# Side-chain swaps in a minibinder against a DUF3168 protein

The target was a DUF3168 domain-containing protein from Hyphomicrobiales, and the binder was a 64-residue minibinder.

Target sequence: MTREAAFSALFAAVSSAYPWGLASRRMKLWSEVPAALRPAFFQLESGPEIYQWASPATPKRTLEAKLFIYFDARDPMTPGATAINNALDAIDAALAPESSNIGLGRQTLGGTVYDCKIVGVPVRDTGDLDGDGLAVVAVRLIGP

Starting binder: GKRYLYEAYLYDKNGIFRATLFVLIKKSKEAAKEYLEENMEEYVGIPSSEIVEIDIELFQVIGR

Folding the sequences together gives this model.
Amino acid sequence: MTREAAFSALFAAVSSAYPWGLASRRMKLWSEVPAALRPAFFQLESGPEIYQWASPATPKRTLEAKLFIYFDARDPMTPGATAINNALDAIDAALAPESSNIGLGRQTLGGTVYDCKIVGVPVRDTGDLDGDGLAVVAVRLIGP
Amino acid sequence: GKRYLYEAYLYDKNGIFRATLFVLIKKSKEAAKEYLEENMEEYVGIPSSEIVEIDIELFQVIGR
């Protein structure tokens, strides 16, 4: 696993999964994104890395990404949660275990990583009260 | 209304980084840290007894 290849493969998988108005690996604040470009996806890659040495030859490395999604929830006739649910279901499907991984149940991003997993509890803000919806999803990329 | 999105870094008793997460809350950084200390296992699947240090910073403000 190399860092740039891993983050690029994750970004490609998530970018392809849903019709984003804007998608980038360069983080933007919610206020910098016009409503017309929402839902907007940003991959934040600034988290720490974990090295675990079980042998002297090759460490297990864990990279972390956060998937930031800004939603336009200003239409009072539409629940803000619907867009969030649809986007998160698309991400779940895109990162589901690959059928090509015999007996292991892993998502390898086409062999770029050993495993790719959504972790933790997503941040979910429907934006029903002020029109500004947000989701934040944590993803771990695991490999030698 | 304004909501504060905090980024938290979690460390164990040996100073080893274990996880990051985001907390969205209308309250201060100190309140967000206290909330996280009470709910950490649900959020990251790590028993709160294993985490002894939480570094938390404001990441951005959401809303108007």
């Amino acid at each position: 696993m190399t860092r740039e290849a891993a983050f690029s493969a994750l970004f490609a998988a998530v970018s392809s999964a849903y019709p984003w108005g804007l998608a980038s690996r360069r983080m933007k604040l919610w206020s910098e994104v016009p409503a017309a470009l929402r839902p907007a996806f940003f991959q934040l890659e600034s988290g720490p890395e974990i090295y675990q040495w079980a042998s002297p030859a090759t460490p297990k490395r864990t990279l972390e990404a956060k998937l930031f999604i800004y939603f336009d929830a200003r239409d009072p006739m539409t629940p803000g949660a619907t867009a969030i649910n649809n986007a998160l279901d698309a991400i779940d499907a895109a990162l589901a275990p690959e059928s090509s991984n015999i007996g292991l149940g892993r998502q390898t991003l086409g062999g770029t990583v050993y495993d790719c997993k959504i972790v933790g509890v997503p941040v979910r803000d429907t934006g029903d009260l002020d029109g500004d919806g947000l989701a934040v999803v944590a993803v771990r990329l695991i490999g030698p | 209304g304004k909501r504060y999105l905090y980024e938290a870094y979690l460390y164990d008793k040996n100073g080893i980084f274990r996880a990051t997460l985001f907390v969205l809350i209308k309250k201060s950084k100190e309140a967000a840290k206290e909330y996280l200390e009470e709910n950490m296992e649900e959020y990251v699947g790590i028993p709160s007894s294993e985490i002894v240090e939480i570094d938390i910073e404001l990441f951005q403000v959401i809303g108007r």

The site lay largely on the target's β-strands, where L44, F68, V123, L134 and V136 formed a hydrophobic patch. Around it were a loop carrying M27, L29 and W30, the acidic group D125, D130 and D132, and the oppositely charged pair E64 and K66. The binder met this surface mainly with three strands. All structures and binding changes described here were computed, not measured.

## 1. T20→S

According to the prediction, T20→S made the binder better at holding the target. On the binder's second strand, T20 had hydrogen-bonded to target E64 and K66. Serine kept both partners, although a backbone bond to K66 disappeared. The hydroxyl thus seemed sufficient without threonine's methyl group, but the contacts did not explain the gain. The swap was carried forward.

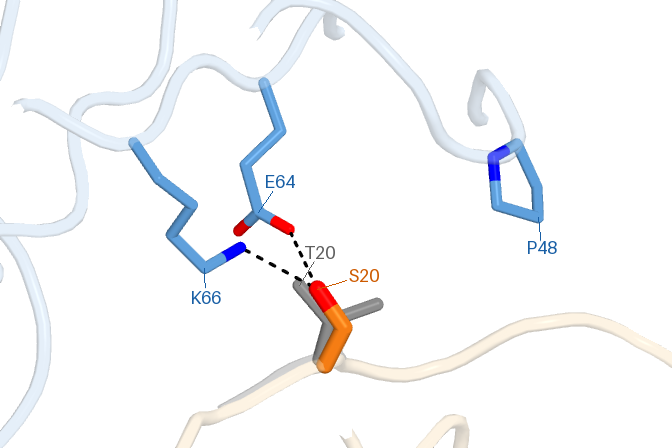
T20→S beside target P48, E64 and K66, with the old side chain gray, the new one orange and target residues blue. The close-ups each come from a single predicted structure, whose polar contacts are dashed; the discussion ignores those that don't recur across predictions.

## 2. Q60→N

The computed verdict on Q60→N was a large loss. Binder Q60, on the third strand, had rested against target L29 and hydrogen-bonded to Y70 and the backbone of W30. Asparagine kept the first two contacts but lost the bond to W30, probably because its amide sits on a chain one carbon shorter. Glutamine stayed.

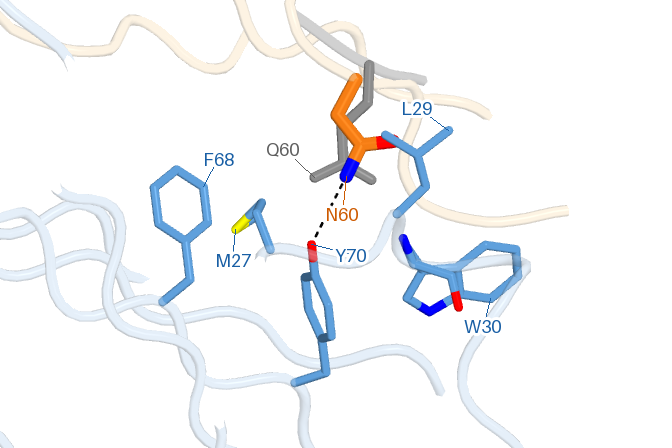
Q60→N among target M27, L29, W30, F68 and Y70.

## 3. E42→Q

Per the model, E42→Q probably did not alter affinity. Both side chains at this position in the binder's helix only grazed target V121, so the charge had no evident partner. Binder Y43 gained contact with V121 to no apparent benefit, and the swap was dropped.

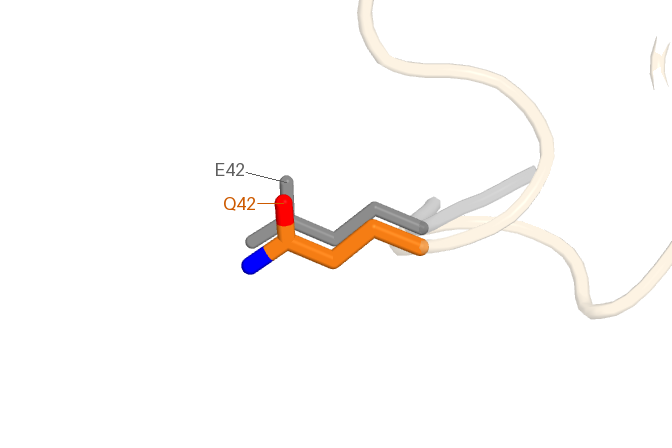
E42→Q, with no target residue near enough to draw.

## 4. R18→K

Versus the best design so far, R18→K was predicted to bind about equally well. This second-strand residue hydrogen-bonded to target R140 through its own backbone, which lysine could do just as arginine had. Arginine was retained.

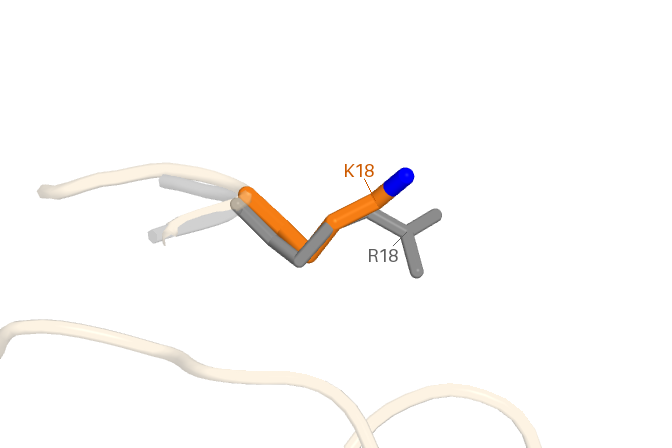
R18→K, with no target residue in drawing range.

## 5. G63→E

The prediction indicated that G63→E weakened the binder's hold. G63, in the binder's C-terminal loop, had lightly touched target W30, D130 and D132, while glutamate brushed only W30 and D132. A negative charge near these aspartates may have been unfavorable, or the loop may have needed glycine's flexibility. The swap was discarded.

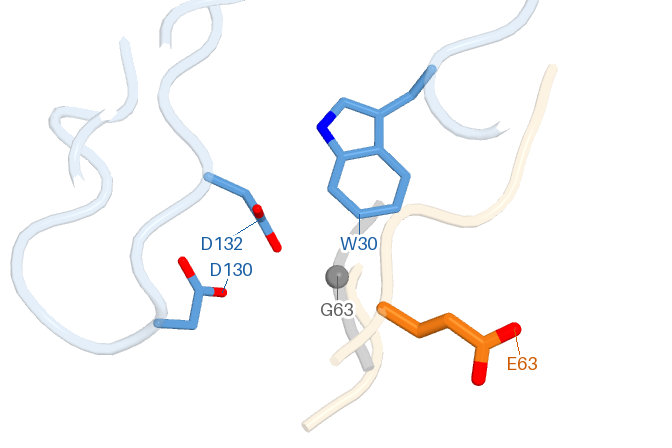
G63→E near target W30, D130 and D132.

## 6. F17→N

For F17→N, the computed verdict was neutral. In a binder loop, F17 had lain against target P48 and I50. Asparagine reached only P48, and binder Y9 lost its own contact with that proline. The lost packing apparently contributed little, but without a gain, F17 stayed.

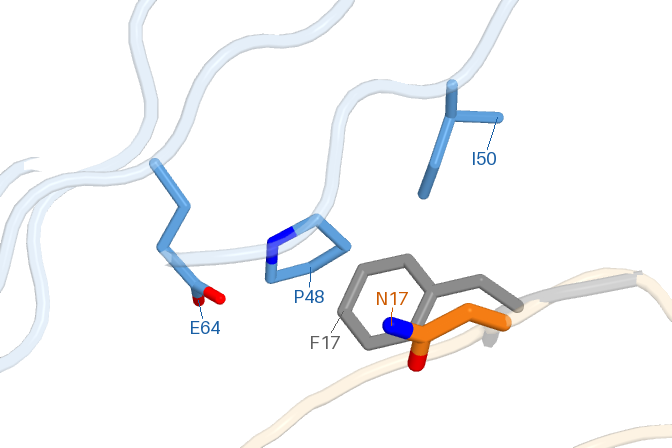
F17→N beside target P48, I50 and E64.

## 7. Q60→Y

In the model, Q60→Y probably lowered affinity. Tyrosine pressed against target L29, W30, F68 and Y70 and kept a hydrogen bond to Y70, while the backbone of binder R64 gained one to target D130. Like asparagine, however, tyrosine lacked glutamine's bond to the W30 backbone. Broader packing seemed unable to replace that interaction fully, and the swap was rejected.

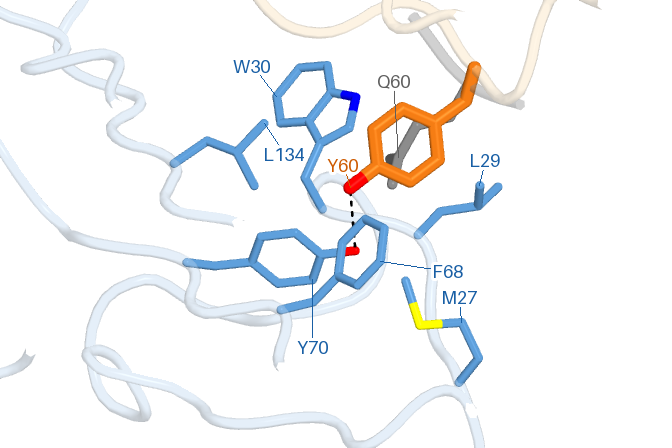
Q60→Y among target M27, L29, W30, F68, Y70 and L134.

## 8. S20→E

Against the best design so far, S20→E was predicted to be the weaker binder. Serine's two hydrogen bonds gave way to a salt bridge with target K66 and contact with P48, but the new carboxylate also sat close to target E64. Binder R18 lost its backbone bond to target R140 as well. Repulsion and that lost bond plausibly outweighed the salt bridge, and serine remained.

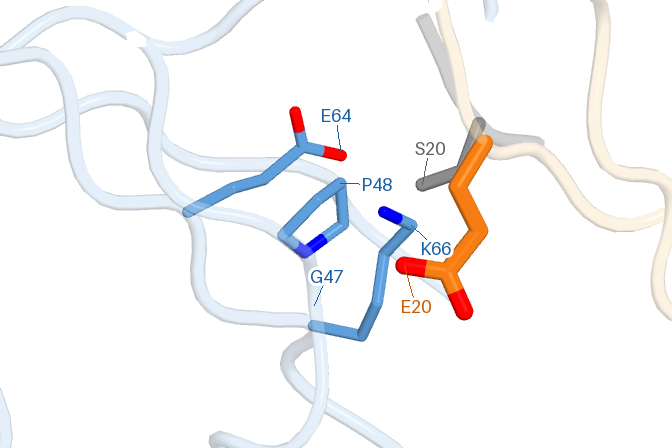
S20→E beside target G47, P48, E64 and K66.

## 9. Q60→R

According to the prediction, Q60→R made the binder far worse at holding the target. The complex could not be modelled reliably, so no new contacts could explain the result. Long, charged arginine may have been unable to reproduce glutamine's bonds to target W30 and Y70. Q60 was kept.

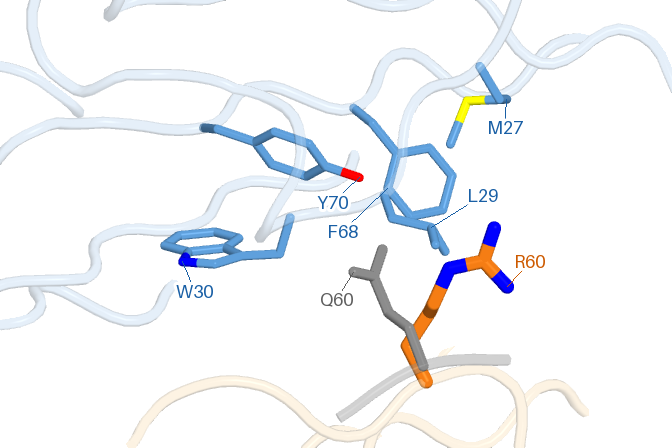
Q60→R with target M27, L29, W30, F68 and Y70.

## 10. Y11→V

The modelled effect of Y11→V was neutral. On the binder's first strand, Y11 had skimmed target P48, whereas valine made no lasting contact. Binder F17 lost its packing against target P48 and I50, but new backbone-mediated hydrogen bonds joined binder Y9 to target S46, and binder S20 to target E64 and K66. These shifts may have cancelled out. The swap was not adopted.

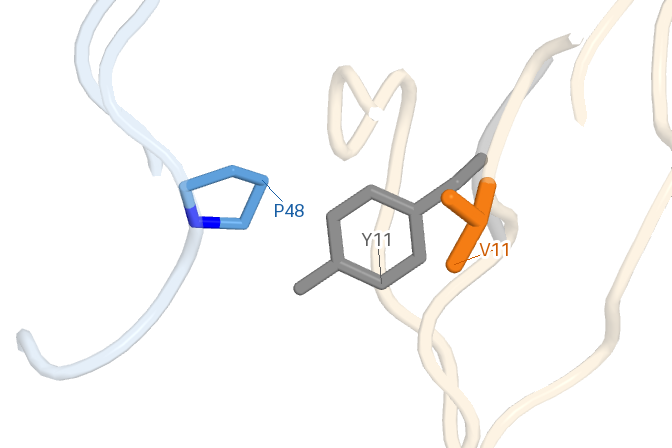
Y11→V near target P48.

## 11. V61→E

Per the model, V61→E probably left affinity unchanged. The backbone of V61, on the binder's third strand, had hydrogen-bonded to target W30, which glutamate merely brushed. That bond appeared dispensable, unlike the one from neighboring Q60. Valine stayed.

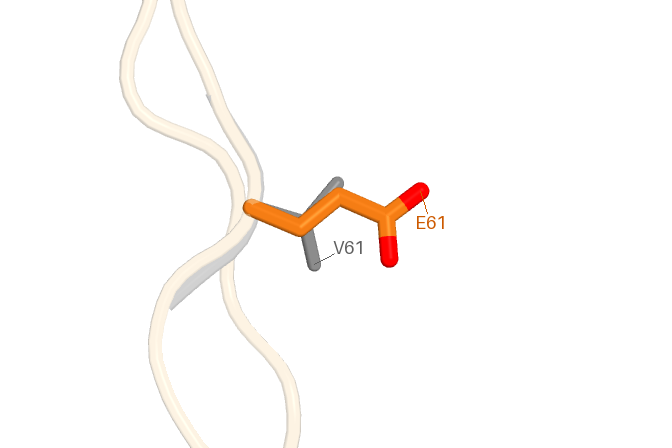
V61→E, with no target residue close enough to show.

## 12. S20→V

Compared with the best design so far, S20→V was expected to bind more weakly. Valine resembles threonine in shape but has no hydroxyl, and it made only glancing contact with target E64 and K66. Binder F22 also lost contact with target L44. Together with the earlier swaps here, this suggested that the charged pair preferred a small, neutral hydrogen-bonding partner. Serine was retained.

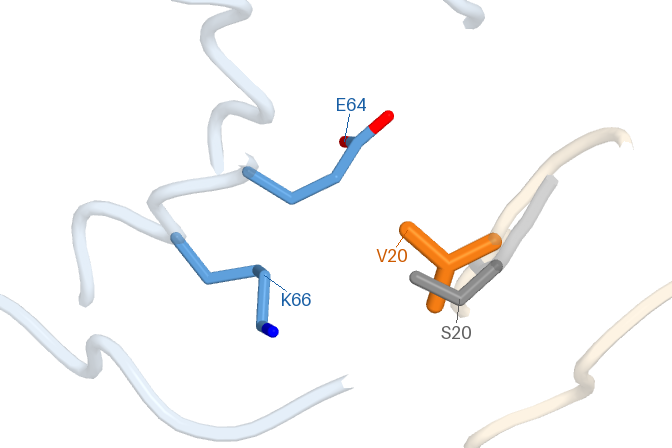
S20→V beside target E64 and K66.

## 13. L21→V

By the prediction, L21→V left the binder no better or worse at holding the target. L21 had only marginal contact with target K66, and valine had no consistent contact. Side chains alternate faces along a strand, so this one probably pointed away from the surface engaged by binder S20 and F22. Leucine remained.

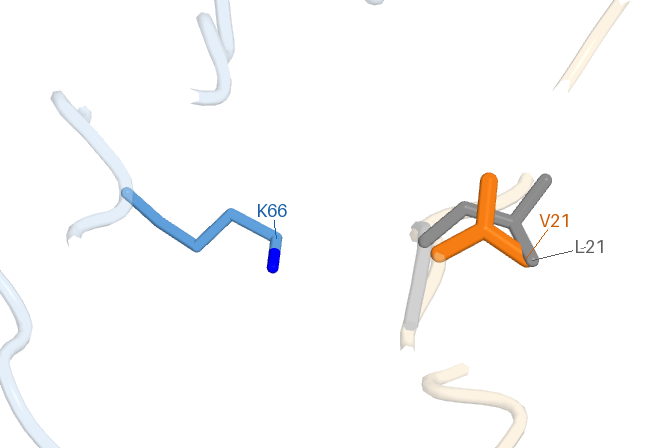
L21→V near target K66.

## 14. F59→K

The computed verdict on F59→K was a loss. From the binder's third strand, the ring had nestled against target M27, L44 and F68, whereas lysine only grazed L29. Binder F22 also came away from L44. A new salt bridge from binder E7 to target K66 apparently could not repay the lost hydrophobic contact, and F59 was kept.

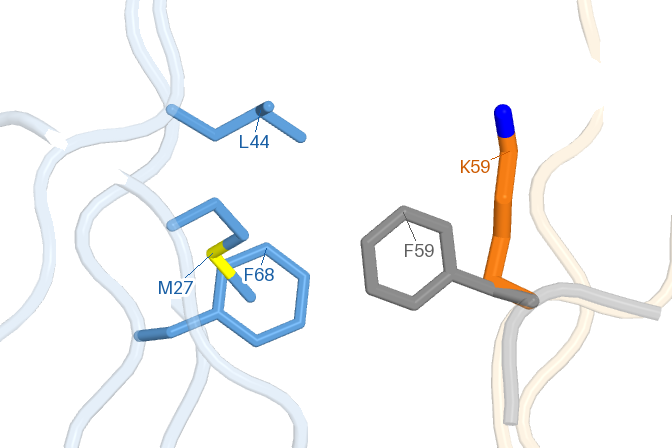
F59→K among target M27, L44 and F68.

## 15. F17→Y

In the model, F17→Y probably boosted affinity. Tyrosine preserved the ring's contacts with target P48 and I50, and added both packing and a hydrogen bond with E64. Since replacing the ring with asparagine had been neutral, its value here may have lain in carrying a hydroxyl within reach of E64. Y17 joined S20 in the best design so far.

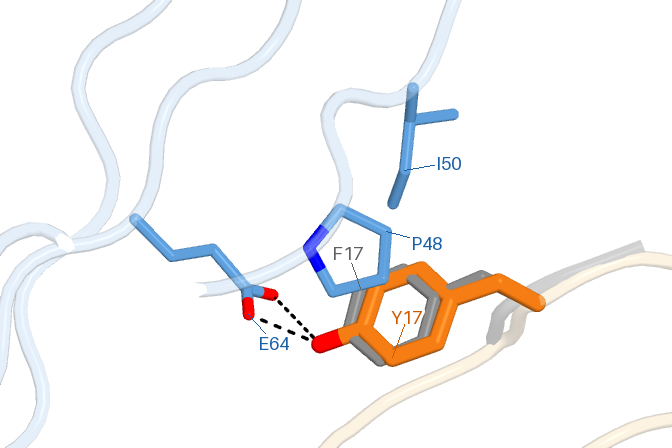
F17→Y beside target P48, I50 and E64.

## 16. L5→F

Versus the best design so far, L5→F was predicted to be a much weaker binder. On the first strand, leucine had contacted target F68 and L134. Phenylalanine also reached V123 and V136, but binder F22 lost target V136 and binder L24 lost target L134. The larger ring probably crowded neighbors that already fitted the patch. The swap was discarded.

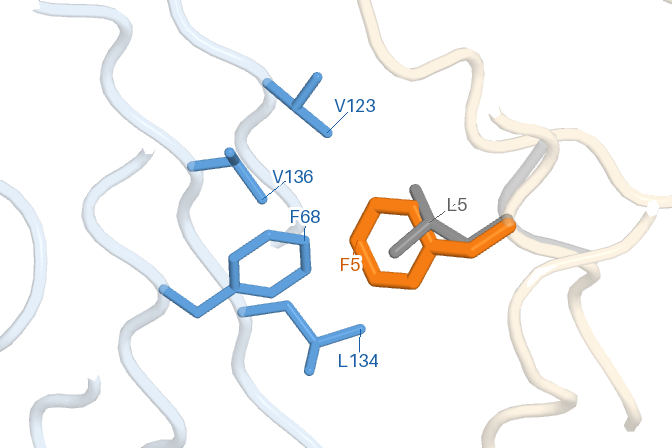
L5→F among target F68, V123, L134 and V136.

## 17. Y43→M

According to the prediction, Y43→M improved the binder's hold. In the binder's helix, tyrosine had leaned on target V121. Methionine instead formed a backbone-to-backbone hydrogen bond with V121, and the backbone of binder G1 gained a bond to target D130. The V121 bond had also existed with tyrosine in the starting design, so methionine probably helped indirectly, perhaps by letting the helix settle. The swap was kept.

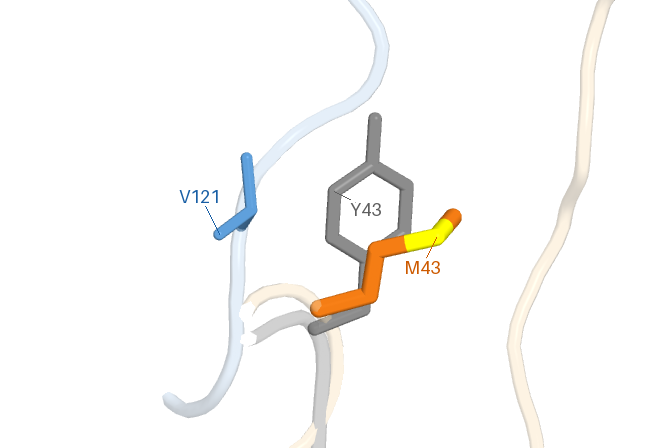
Y43→M beside target V121.

## The resulting design

The best design overall carried T20→S/F17→Y/Y43→M. It was predicted to bind far better than the starting design, and its interface was modelled with confidence.

Final binder: GKRYLYEAYLYDKNGIYRASLFVLIKKSKEAAKEYLEENMEEMVGIPSSEIVEIDIELFQVIGR

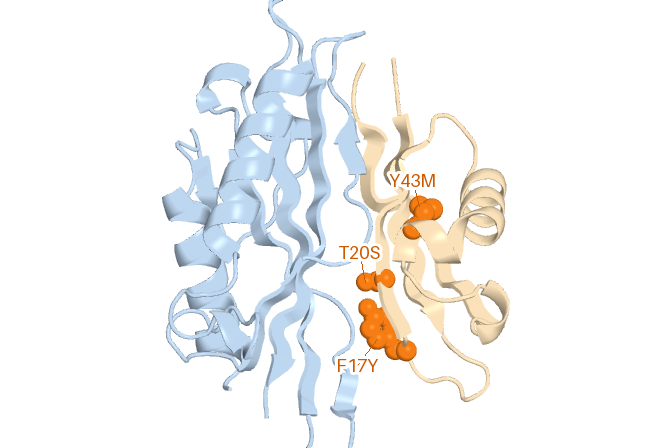
The final complex, with the target pale blue, the binder pale orange and the side chains changed by T20→S/F17→Y/Y43→M as orange spheres.

## What the target wants from a binder

The predictions favored a closely fitted hydrophobic center, with binder L5, F22, L24, F59 and I62 covering the surface around target F68 and L134. They disfavored a bulkier ring at position 5 and a charged lysine at 59.

Around that center, they favored polar groups of suitable reach: glutamine at binder position 60 for target Y70 and the W30 backbone, serine at 20 for target E64 and K66, and tyrosine at 17 for E64. Methionine was preferred to tyrosine at 43. Binder R3 and R64 formed salt bridges with the target's acidic group, although neither was varied.

The other swaps to avoid, by these predictions, were asparagine, tyrosine or arginine at 60, valine or glutamate at 20, and glutamate at 63. Those tried at binder positions 11, 18, 21, 42 and 61, where contact was slight or made through the backbone, changed predicted binding little.